# Fitting a nanobody to a helical face of a DUF86 protein

This site poses a problem of mixed chemistry: its helices set greasy side chains among acids and bases, so a binder must cover the former without leaving the latter buried and unpaired. The target is a DUF86 domain-containing protein from Phaeodactylibacter xiamenensis.

Target sequence: MYEKKNFTYIMTILESIEKIFLYTESFEDPDRFFEANEQMNFNASQILLLVIGEEVKKIDNNLKEEHKGIPWPEISKLRNRIAHDYRSIDPNISFDIIKNYLPKLKSELVKMLDKVSFESALLIKTVNSNQYRHLKYLIDEEE

Starting nanobody: QVQLQESGGGLVQAGGSLRLSCAASGNIDSTYTAGWYRQAPGKEREFVAAIYSGGDTTYADSVKGRFTISRDNAKNTVYLQMNSLKPEDTAVYYCASLFDQYWGQGTQVTVSS

Predicted structure:
Amino acid sequence: MYEKKNFTYIMTILESIEKIFLYTESFEDPDRFFEANEQMNFNASQILLLVIGEEVKKIDNNLKEEHKGIPWPEISKLRNRIAHDYRSIDPNISFDIIKNYLPKLKSELVKMLDKVSFESALLIKTVNSNQYRHLKYLIDEEE
Amino acid sequence: QVQLQESGGGLVQAGGSLRLSCAASGNIDSTYTAGWYRQAPGKEREFVAAIYSGGDTTYADSVKGRFTISRDNAKNTVYLQMNSLKPEDTAVYYCASLFDQYWGQGTQVTVSS
Repeated sequence: MYEKKNFTYIMTILESIEKIFLYTESFEDPDRFFEANEQMNFNASQILLLVIGEEVKKIDNNLKEEHKGIPWPEISKLRNRIAHDYRSIDPNISFDIIKNYLPKLKSELVKMLDKVSFESALLIKTVNSNQYRHLKYLIDEEE
Repeated sequence: QVQLQESGGGLVQAGGSLRLSCAASGNIDSTYTAGWYRQAPGKEREFVAAIYSGGDTTYADSVKGRFTISRDNAKNTVYLQMNSLKPEDTAVYYCASLFDQYWGQGTQVTVSS
């Protein structure tokens, strides 16, 4: 079992993914996604992609090595583009990553959480908080 | 720095085939997540196909069954095999590294009827 600090990193990433899904679920077209609400949905999604890129760096390297199907170095590089060259971000690429890749990352992160040492009460308390309420599926997955 | 260079474009008759290549150089992992996009005159750039670092592929509905994305890691090259070409496939085709967001210069594909 991996150290409890990995719980915080994985939960932060999962919450960010679920919020991105909320911000993008009504769009089928990257240009409409980009233009919506004076770019609010796009900008919020980029900030959360930045958070994902930062948090994956903190996950225990041995735990990441057990999940090699995820391109951990590439995800980390996403943060650098967003932080340092925001005007060059292509909405088509961002939309493709969100729609076609984030679901796979979510699925692997859920599996990784099973390998992390934490109290069941901590998970229950966390997903019952307002910030993490979209992660309640983590306590219902046995059903 | 990273450079992506497309090649293999040209003029082809409808029903024909072309294979595009994207050679990558510079500081980039040979298993980078790669994509092909295209832009026809007067239209927005659109997604065509991607191959992820783990080998999974995705395709736009308009090309599924006709186009195949693949890679040769030893040559650091990504390919787009385009079969059963149609006039509506006429566009400039760009390769990209999806997570790094580097772009090639593009290669013209023209499909005549």

All structures and outcomes here are computed, and none has been checked in the laboratory. Numbering runs sequentially along each chain, without an antibody scheme. Mutations are always in the binder, and each variant is made from and compared with the running best.

## CDR1 and its neighbouring loops

What does p.Tyr32Arg + p.Tyr102Phe do?

Result: It comes out behind in the prediction. In CDR1, Arg32 lies against target Glu74, which tyrosine only grazed, but forms no salt bridge. In CDR3, Phe102 loses a faint contact with target Arg81. Either mutation could be responsible.

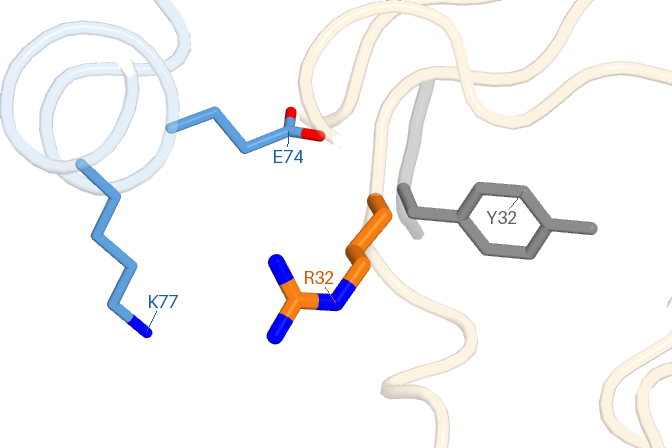
Close-up of p.Tyr32Arg near target Glu74 and Lys77, with the old side chain gray, the new one orange and target residues blue. In every panel, a dashed line is a polar contact in that particular model; the discussion ignores those that don't recur across predictions.

How does p.Thr33Ser + p.Asp100Thr fare?

Result: The prediction puts it ahead, and it becomes the running best. Ser33 preserves threonine's hydrogen bonds to target Glu74. In CDR3, Thr100 keeps the backbone hydrogen bond to target Arg81 and adds packing against target Lys77. The credit cannot be divided.

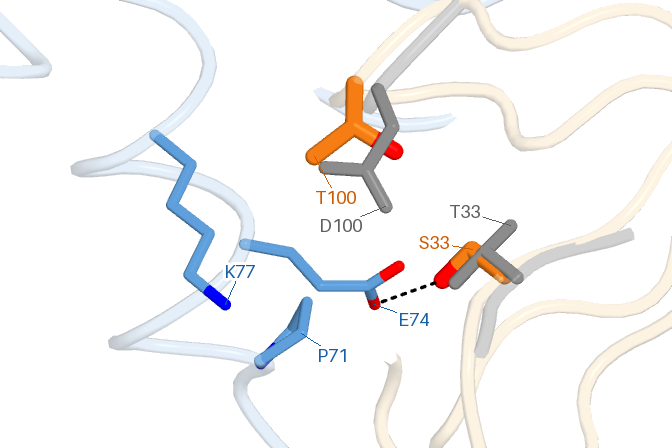
The mutations p.Thr33Ser + p.Asp100Thr with target Pro71, Glu74 and Lys77.

What about p.Ser33Tyr + p.Thr58Ser?

Result: This variant falls far behind. Tyr33 reaches target Gly69, Pro71 and Tyr101 but gives up both hydrogen bonds to target Glu74, the likely cost. In CDR2, Ser58 still touches target Asn100.

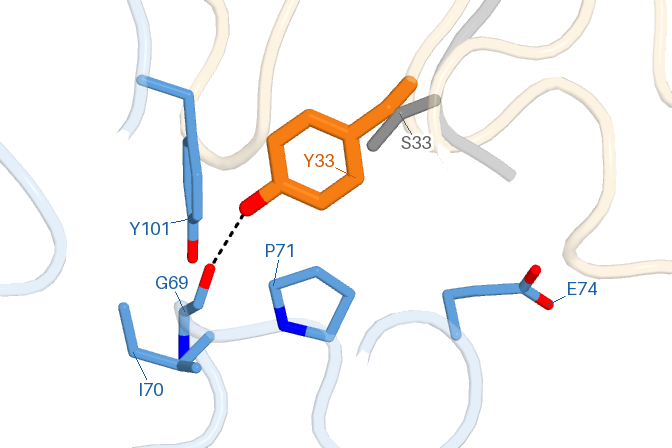
The p.Ser33Tyr site with target Gly69, Pro71, Glu74 and Tyr101.

Does p.Tyr32Phe + p.Thr100Asp change anything?

Result: It comes out about level, and the running best stays. Phe32 remains marginal to the interface. Asp100 loses the packing on target Lys77 but keeps the backbone bond to target Arg81, suggesting that this side chain matters little.

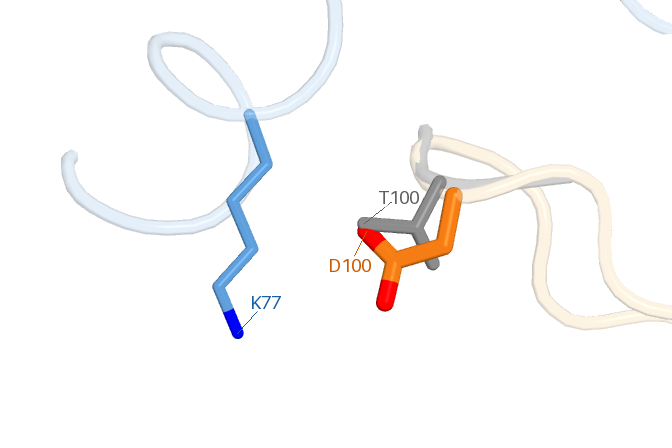
A view of p.Thr100Asp beside target Lys77.

## CDR2 and CDR3 along the helices

What follows from p.Tyr52Arg + p.Thr58Ala?

Result: It lands far behind, with no reliable binding pose predicted. These two CDR2 residues had rested on target Tyr101 and Asn100. Replacing a ring with a flexible cation while trimming its neighbour plausibly removes that support.

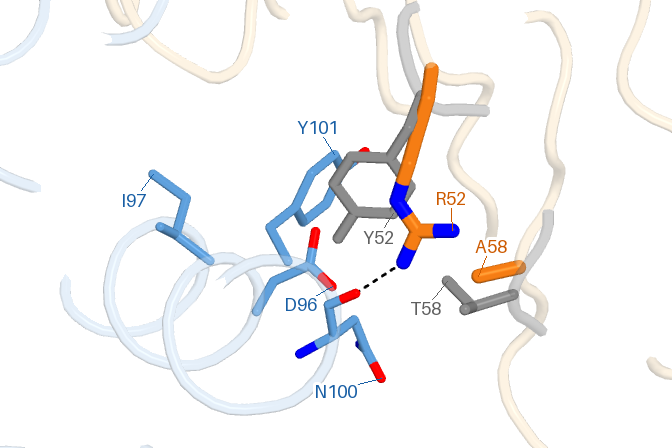
The mutations p.Tyr52Arg + p.Thr58Ala with target Asp96, Asn100 and Tyr101.

How does p.Leu98Phe + p.Tyr102Arg compare?

Result: The pair comes out behind. In CDR3, Phe98 extends leucine's contact with target Ile93 to Asp96 and Ile97, but binder Tyr37 loses its packing on target Asn92 and Ile93. Arg102 also brings positive charge near target Arg81. Crowding, repulsion or both may be involved.

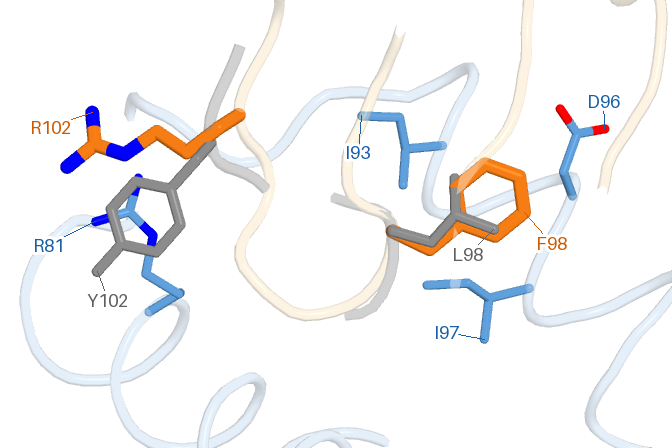
Close-up of p.Leu98Phe + p.Tyr102Arg with target Arg81, Ile93, Asp96 and Ile97.

What happens with p.Phe99Pro?

Result: The prediction leaves it far behind, without a convincing pose. This CDR3 phenylalanine had covered target Pro71, Glu74, Ile75, Ile97 and Tyr101. Proline cannot span that largely hydrophobic patch and may also distort the loop.

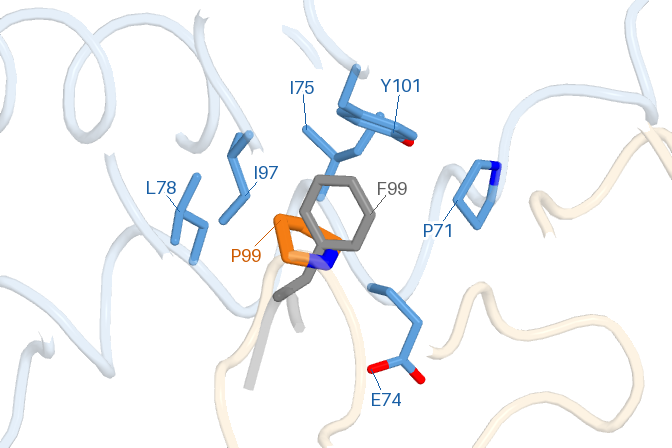
The p.Phe99Pro site with target Pro71, Ile75, Leu78, Ile97 and Tyr101.

Where does p.Ser53Gly + p.Leu98Val land?

Result: Ahead in the prediction, so both mutations are carried forward. Val98 packs against target Ile97 instead of Ile93, while Gly53 in CDR2, like serine, only brushes the target. Binder Tyr52 gains a hydrogen bond to target Asp96. Smaller residues may let the loops settle better, though neither is tested alone.

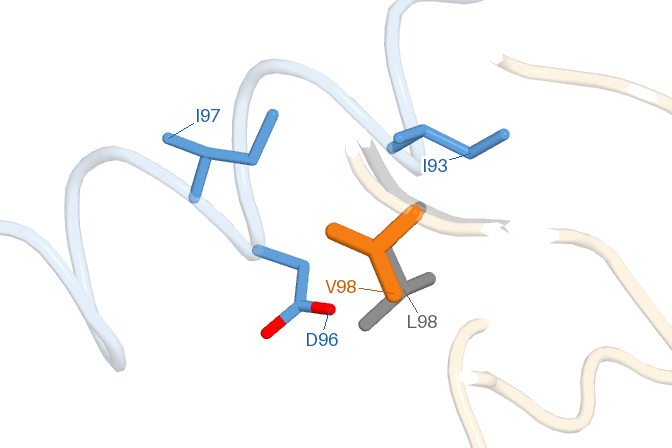
A view of p.Leu98Val with target Ile93, Asp96 and Ile97.

What does p.Ala50Asn + p.Gln101Leu bring?

Result: It finishes far behind, and its placement is uncertain. Leucine cannot make the side-chain hydrogen bond that glutamine in CDR3 offers the backbone of target Asp90. In CDR2, Asn50 adds polar bulk where alanine just reached target Asp96. Either could unsettle the fit.

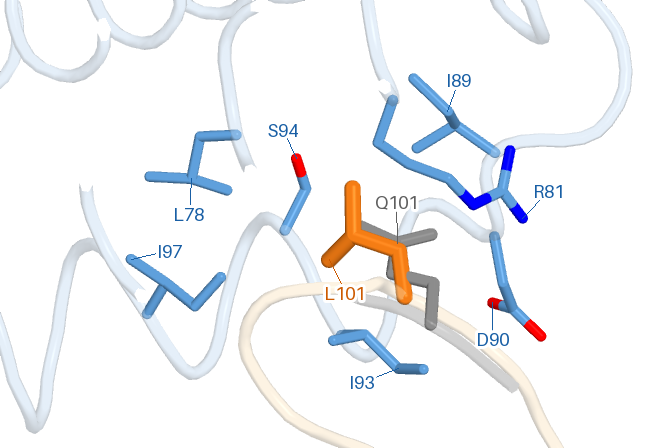
The p.Gln101Leu site with target Ile89, Asp90 and Ile93.

## Around the target's Glu74, Asp90 and Asp96

How does the prediction treat p.Ser33Lys + p.Thr58Gln?

Result: It puts the variant far behind and finds no dependable pose. Lysine might seem a natural partner for target Glu74, but it is much longer than the serine bonded there. Gln58 also lengthens the side chain facing target Asn100.

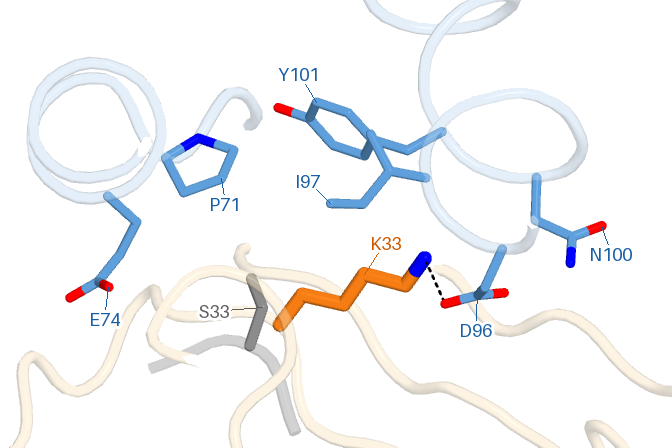
Close-up of p.Ser33Lys with target Pro71, Glu74 and Tyr101.

And p.Ser33Arg on its own?

Result: This too comes out far behind, with no settled pose, and here position 33 alone is responsible. Together with the tyrosine and lysine variants, it suggests that a short hydroxyl side chain suits target Glu74 better than a large one, even of opposite charge.

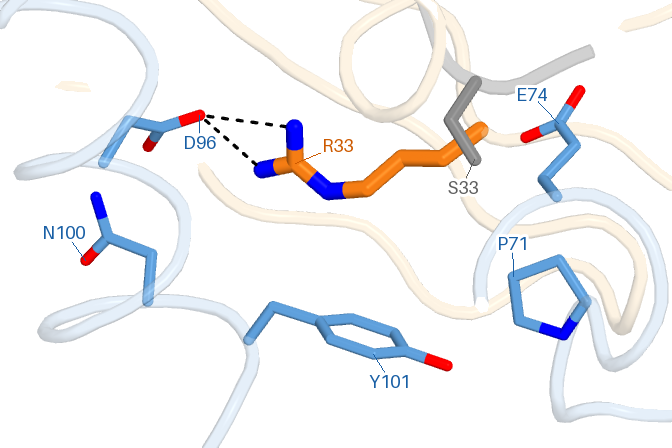
The p.Ser33Arg site with target Glu74, Asp96 and Tyr101.

What comes of p.Phe99Asn + p.Tyr102Asn?

Result: The variant drops far behind and cannot be docked with confidence. Tyr102 had only skimmed target Arg81, so the likelier cause is putting a small polar amide where Phe99 covered target Ile75, Leu78 and Ile97.

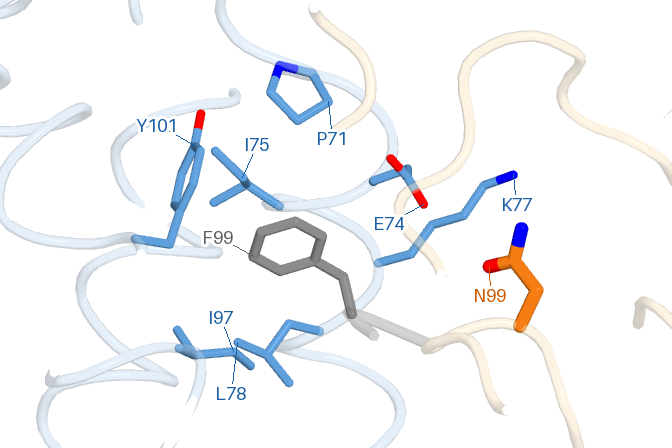
A view of p.Phe99Asn, laid onto the earlier design's pose, with target Ile75, Leu78 and Ile97.

How does p.Thr31Asn + p.Gln101Arg perform?

Result: It ends up far behind. Position 31 in CDR1 stays at the fringe of target Glu74. Arg101 keeps contact with target Ile93 and bonds to Ser94, but loses target Ile89 and the Asp90 backbone bond. A charge may sit poorly among these hydrophobic residues.

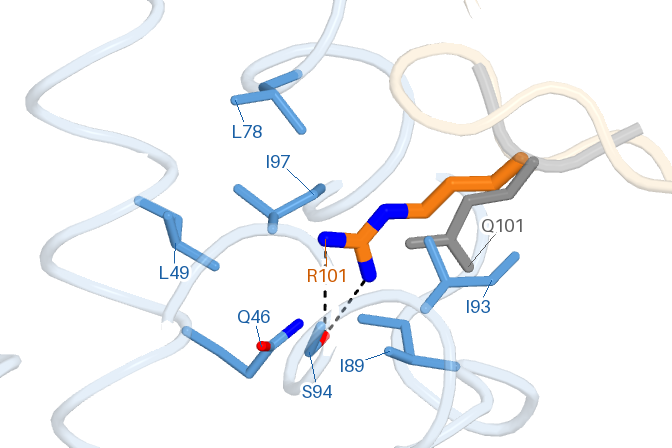
Close-up of p.Gln101Arg with target Ile89, Ile93 and Ser94.

What is the effect of p.Tyr52Val?

Result: The prediction places it far behind. Val52 still touches target Tyr101, but the hydrogen bond to target Asp96 disappears. Tyrosine's reach and hydroxyl, and perhaps its broad ring, appear to matter.

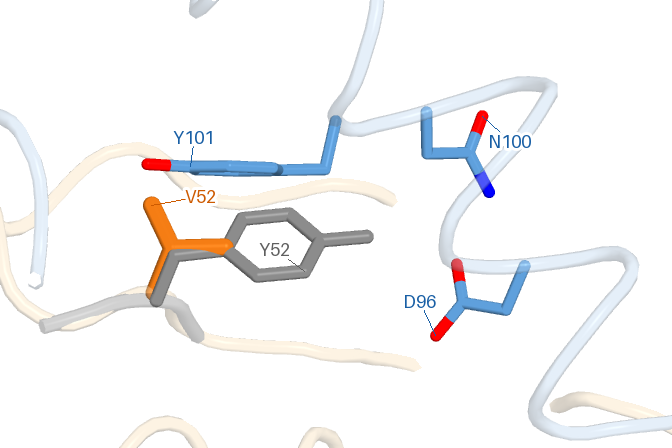
The p.Tyr52Val site with target Asp96, Asn100 and Tyr101.

## The hydrophobic patch and its rim

What does p.Gln101Tyr do?

Result: It comes out ahead and becomes the running best. The ring retains target Ile89 and Ile93 and adds Leu78, Arg81 and Ile97. Hydrogen bonds to target Ser94 and, through the binder backbone, Arg81 replace the one to Asp90. Framework Tyr37 of the binder also switches its hydrogen bond from target Asp96 to the Asn92 backbone. An uncharged ring with a polar tip seems to suit this mixed surface.

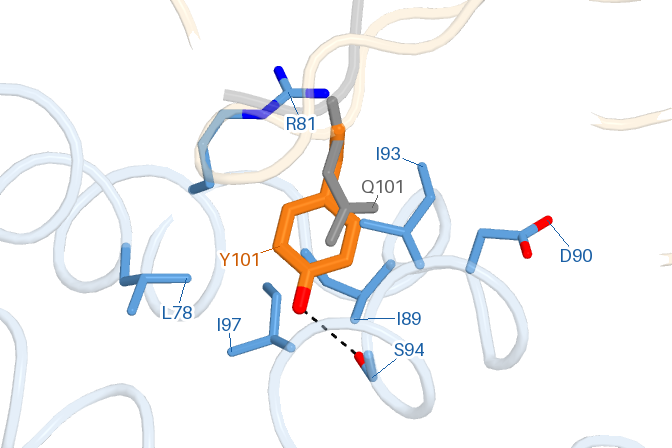
A view of p.Gln101Tyr with target Leu78, Arg81, Ile89, Ile93, Ser94 and Ile97.

How does p.Thr58Val + p.Val98Leu turn out?

Result: It trails far behind. Val58 still meets target Asn100, while Leu98 shifts from target Ile97 back to Ile93. Binder Tyr52 loses its bond to target Asp96, and binder Tyr37 returns to that acid. Leucine may disturb this network, though the missing hydroxyl at 58 could contribute.

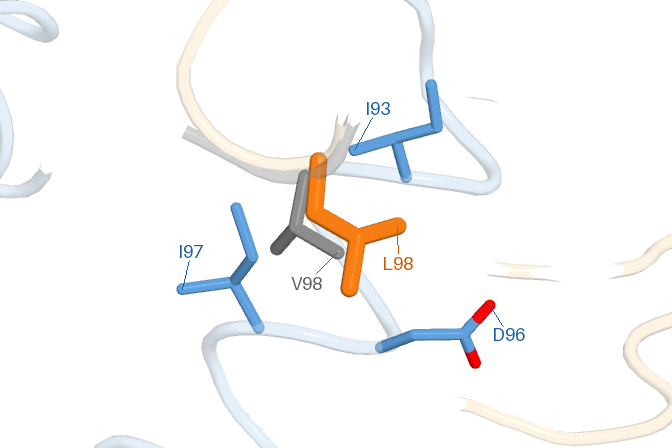
Close-up of p.Val98Leu with target Ile93, Asp96 and Ile97.

What happens with p.Phe99Ile + p.Tyr101Ile?

Result: Far behind in the prediction, it has no trustworthy pose. Both binder rings had packed against target Leu78 and Ile97. Isoleucine is shorter, branched and without a hydroxyl, so hydrophobicity alone appears insufficient.

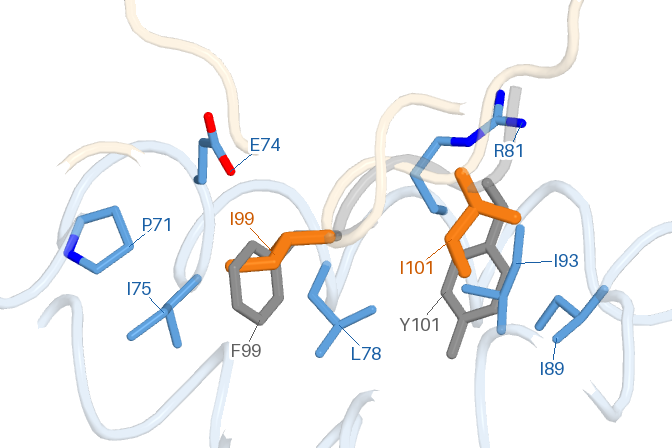
The mutations p.Phe99Ile + p.Tyr101Ile with target Ile75, Leu78, Ile89 and Ile93.

Where does p.Gly53Arg leave the design?

Result: It comes out far behind. Arg53 packs on target Pro71, which glycine hardly reached, and makes no salt bridge. The contacts do not explain so large a setback.

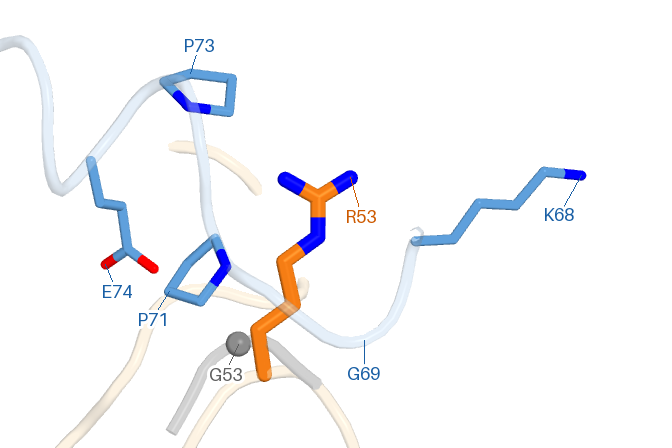
The p.Gly53Arg site with target Pro71, Pro73 and Glu74.

## What this target wants

The best design overall carries p.Thr33Ser + p.Ser53Gly + p.Leu98Val + p.Asp100Thr + p.Gln101Tyr. It comes out far ahead of the start, with a confidently predicted interface.

Final nanobody: QVQLQESGGGLVQAGGSLRLSCAASGNIDSTYSAGWYRQAPGKEREFVAAIYGGGDTTYADSVKGRFTISRDNAKNTVYLQMNSLKPEDTAVYYCASVFTYYWGQGTQVTVSS

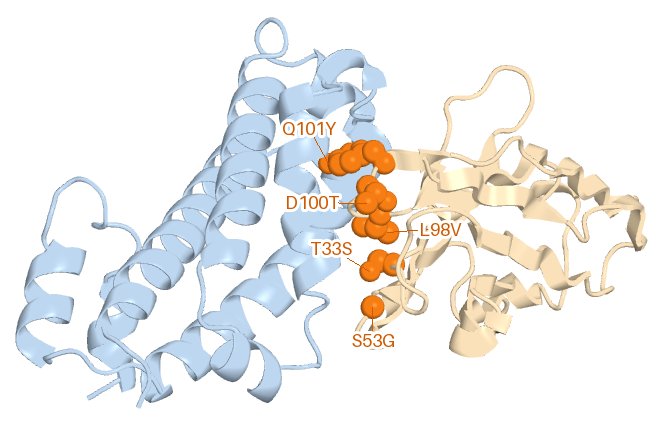
The whole final complex, target pale blue and binder pale orange, with side chains that differ from the start as orange spheres.

The predictions favor two aromatic anchors in CDR3: Phe99 over target Ile75, Leu78, Ile97 and Tyr101, and binder Tyr101 against target Ile89 and Ile93, bonded to Ser94. They also favor a short hydroxyl side chain at binder position 33 for target Glu74, and tyrosine at 52 for target Asp96 and Tyr101.

Small residues at binder positions 53 and 98 do well together, while 100 seems tolerant, bonding through its backbone. Binder Tyr37, Phe47 and Trp103 supply framework packing and Asp56 pairs with target Lys104, though none of these is varied.

The predictions argue against bulk at 33, arginine at 53 and loss of the rings at 52, 99 or 101. Despite the site's acids, every variant that introduces arginine or lysine comes out behind.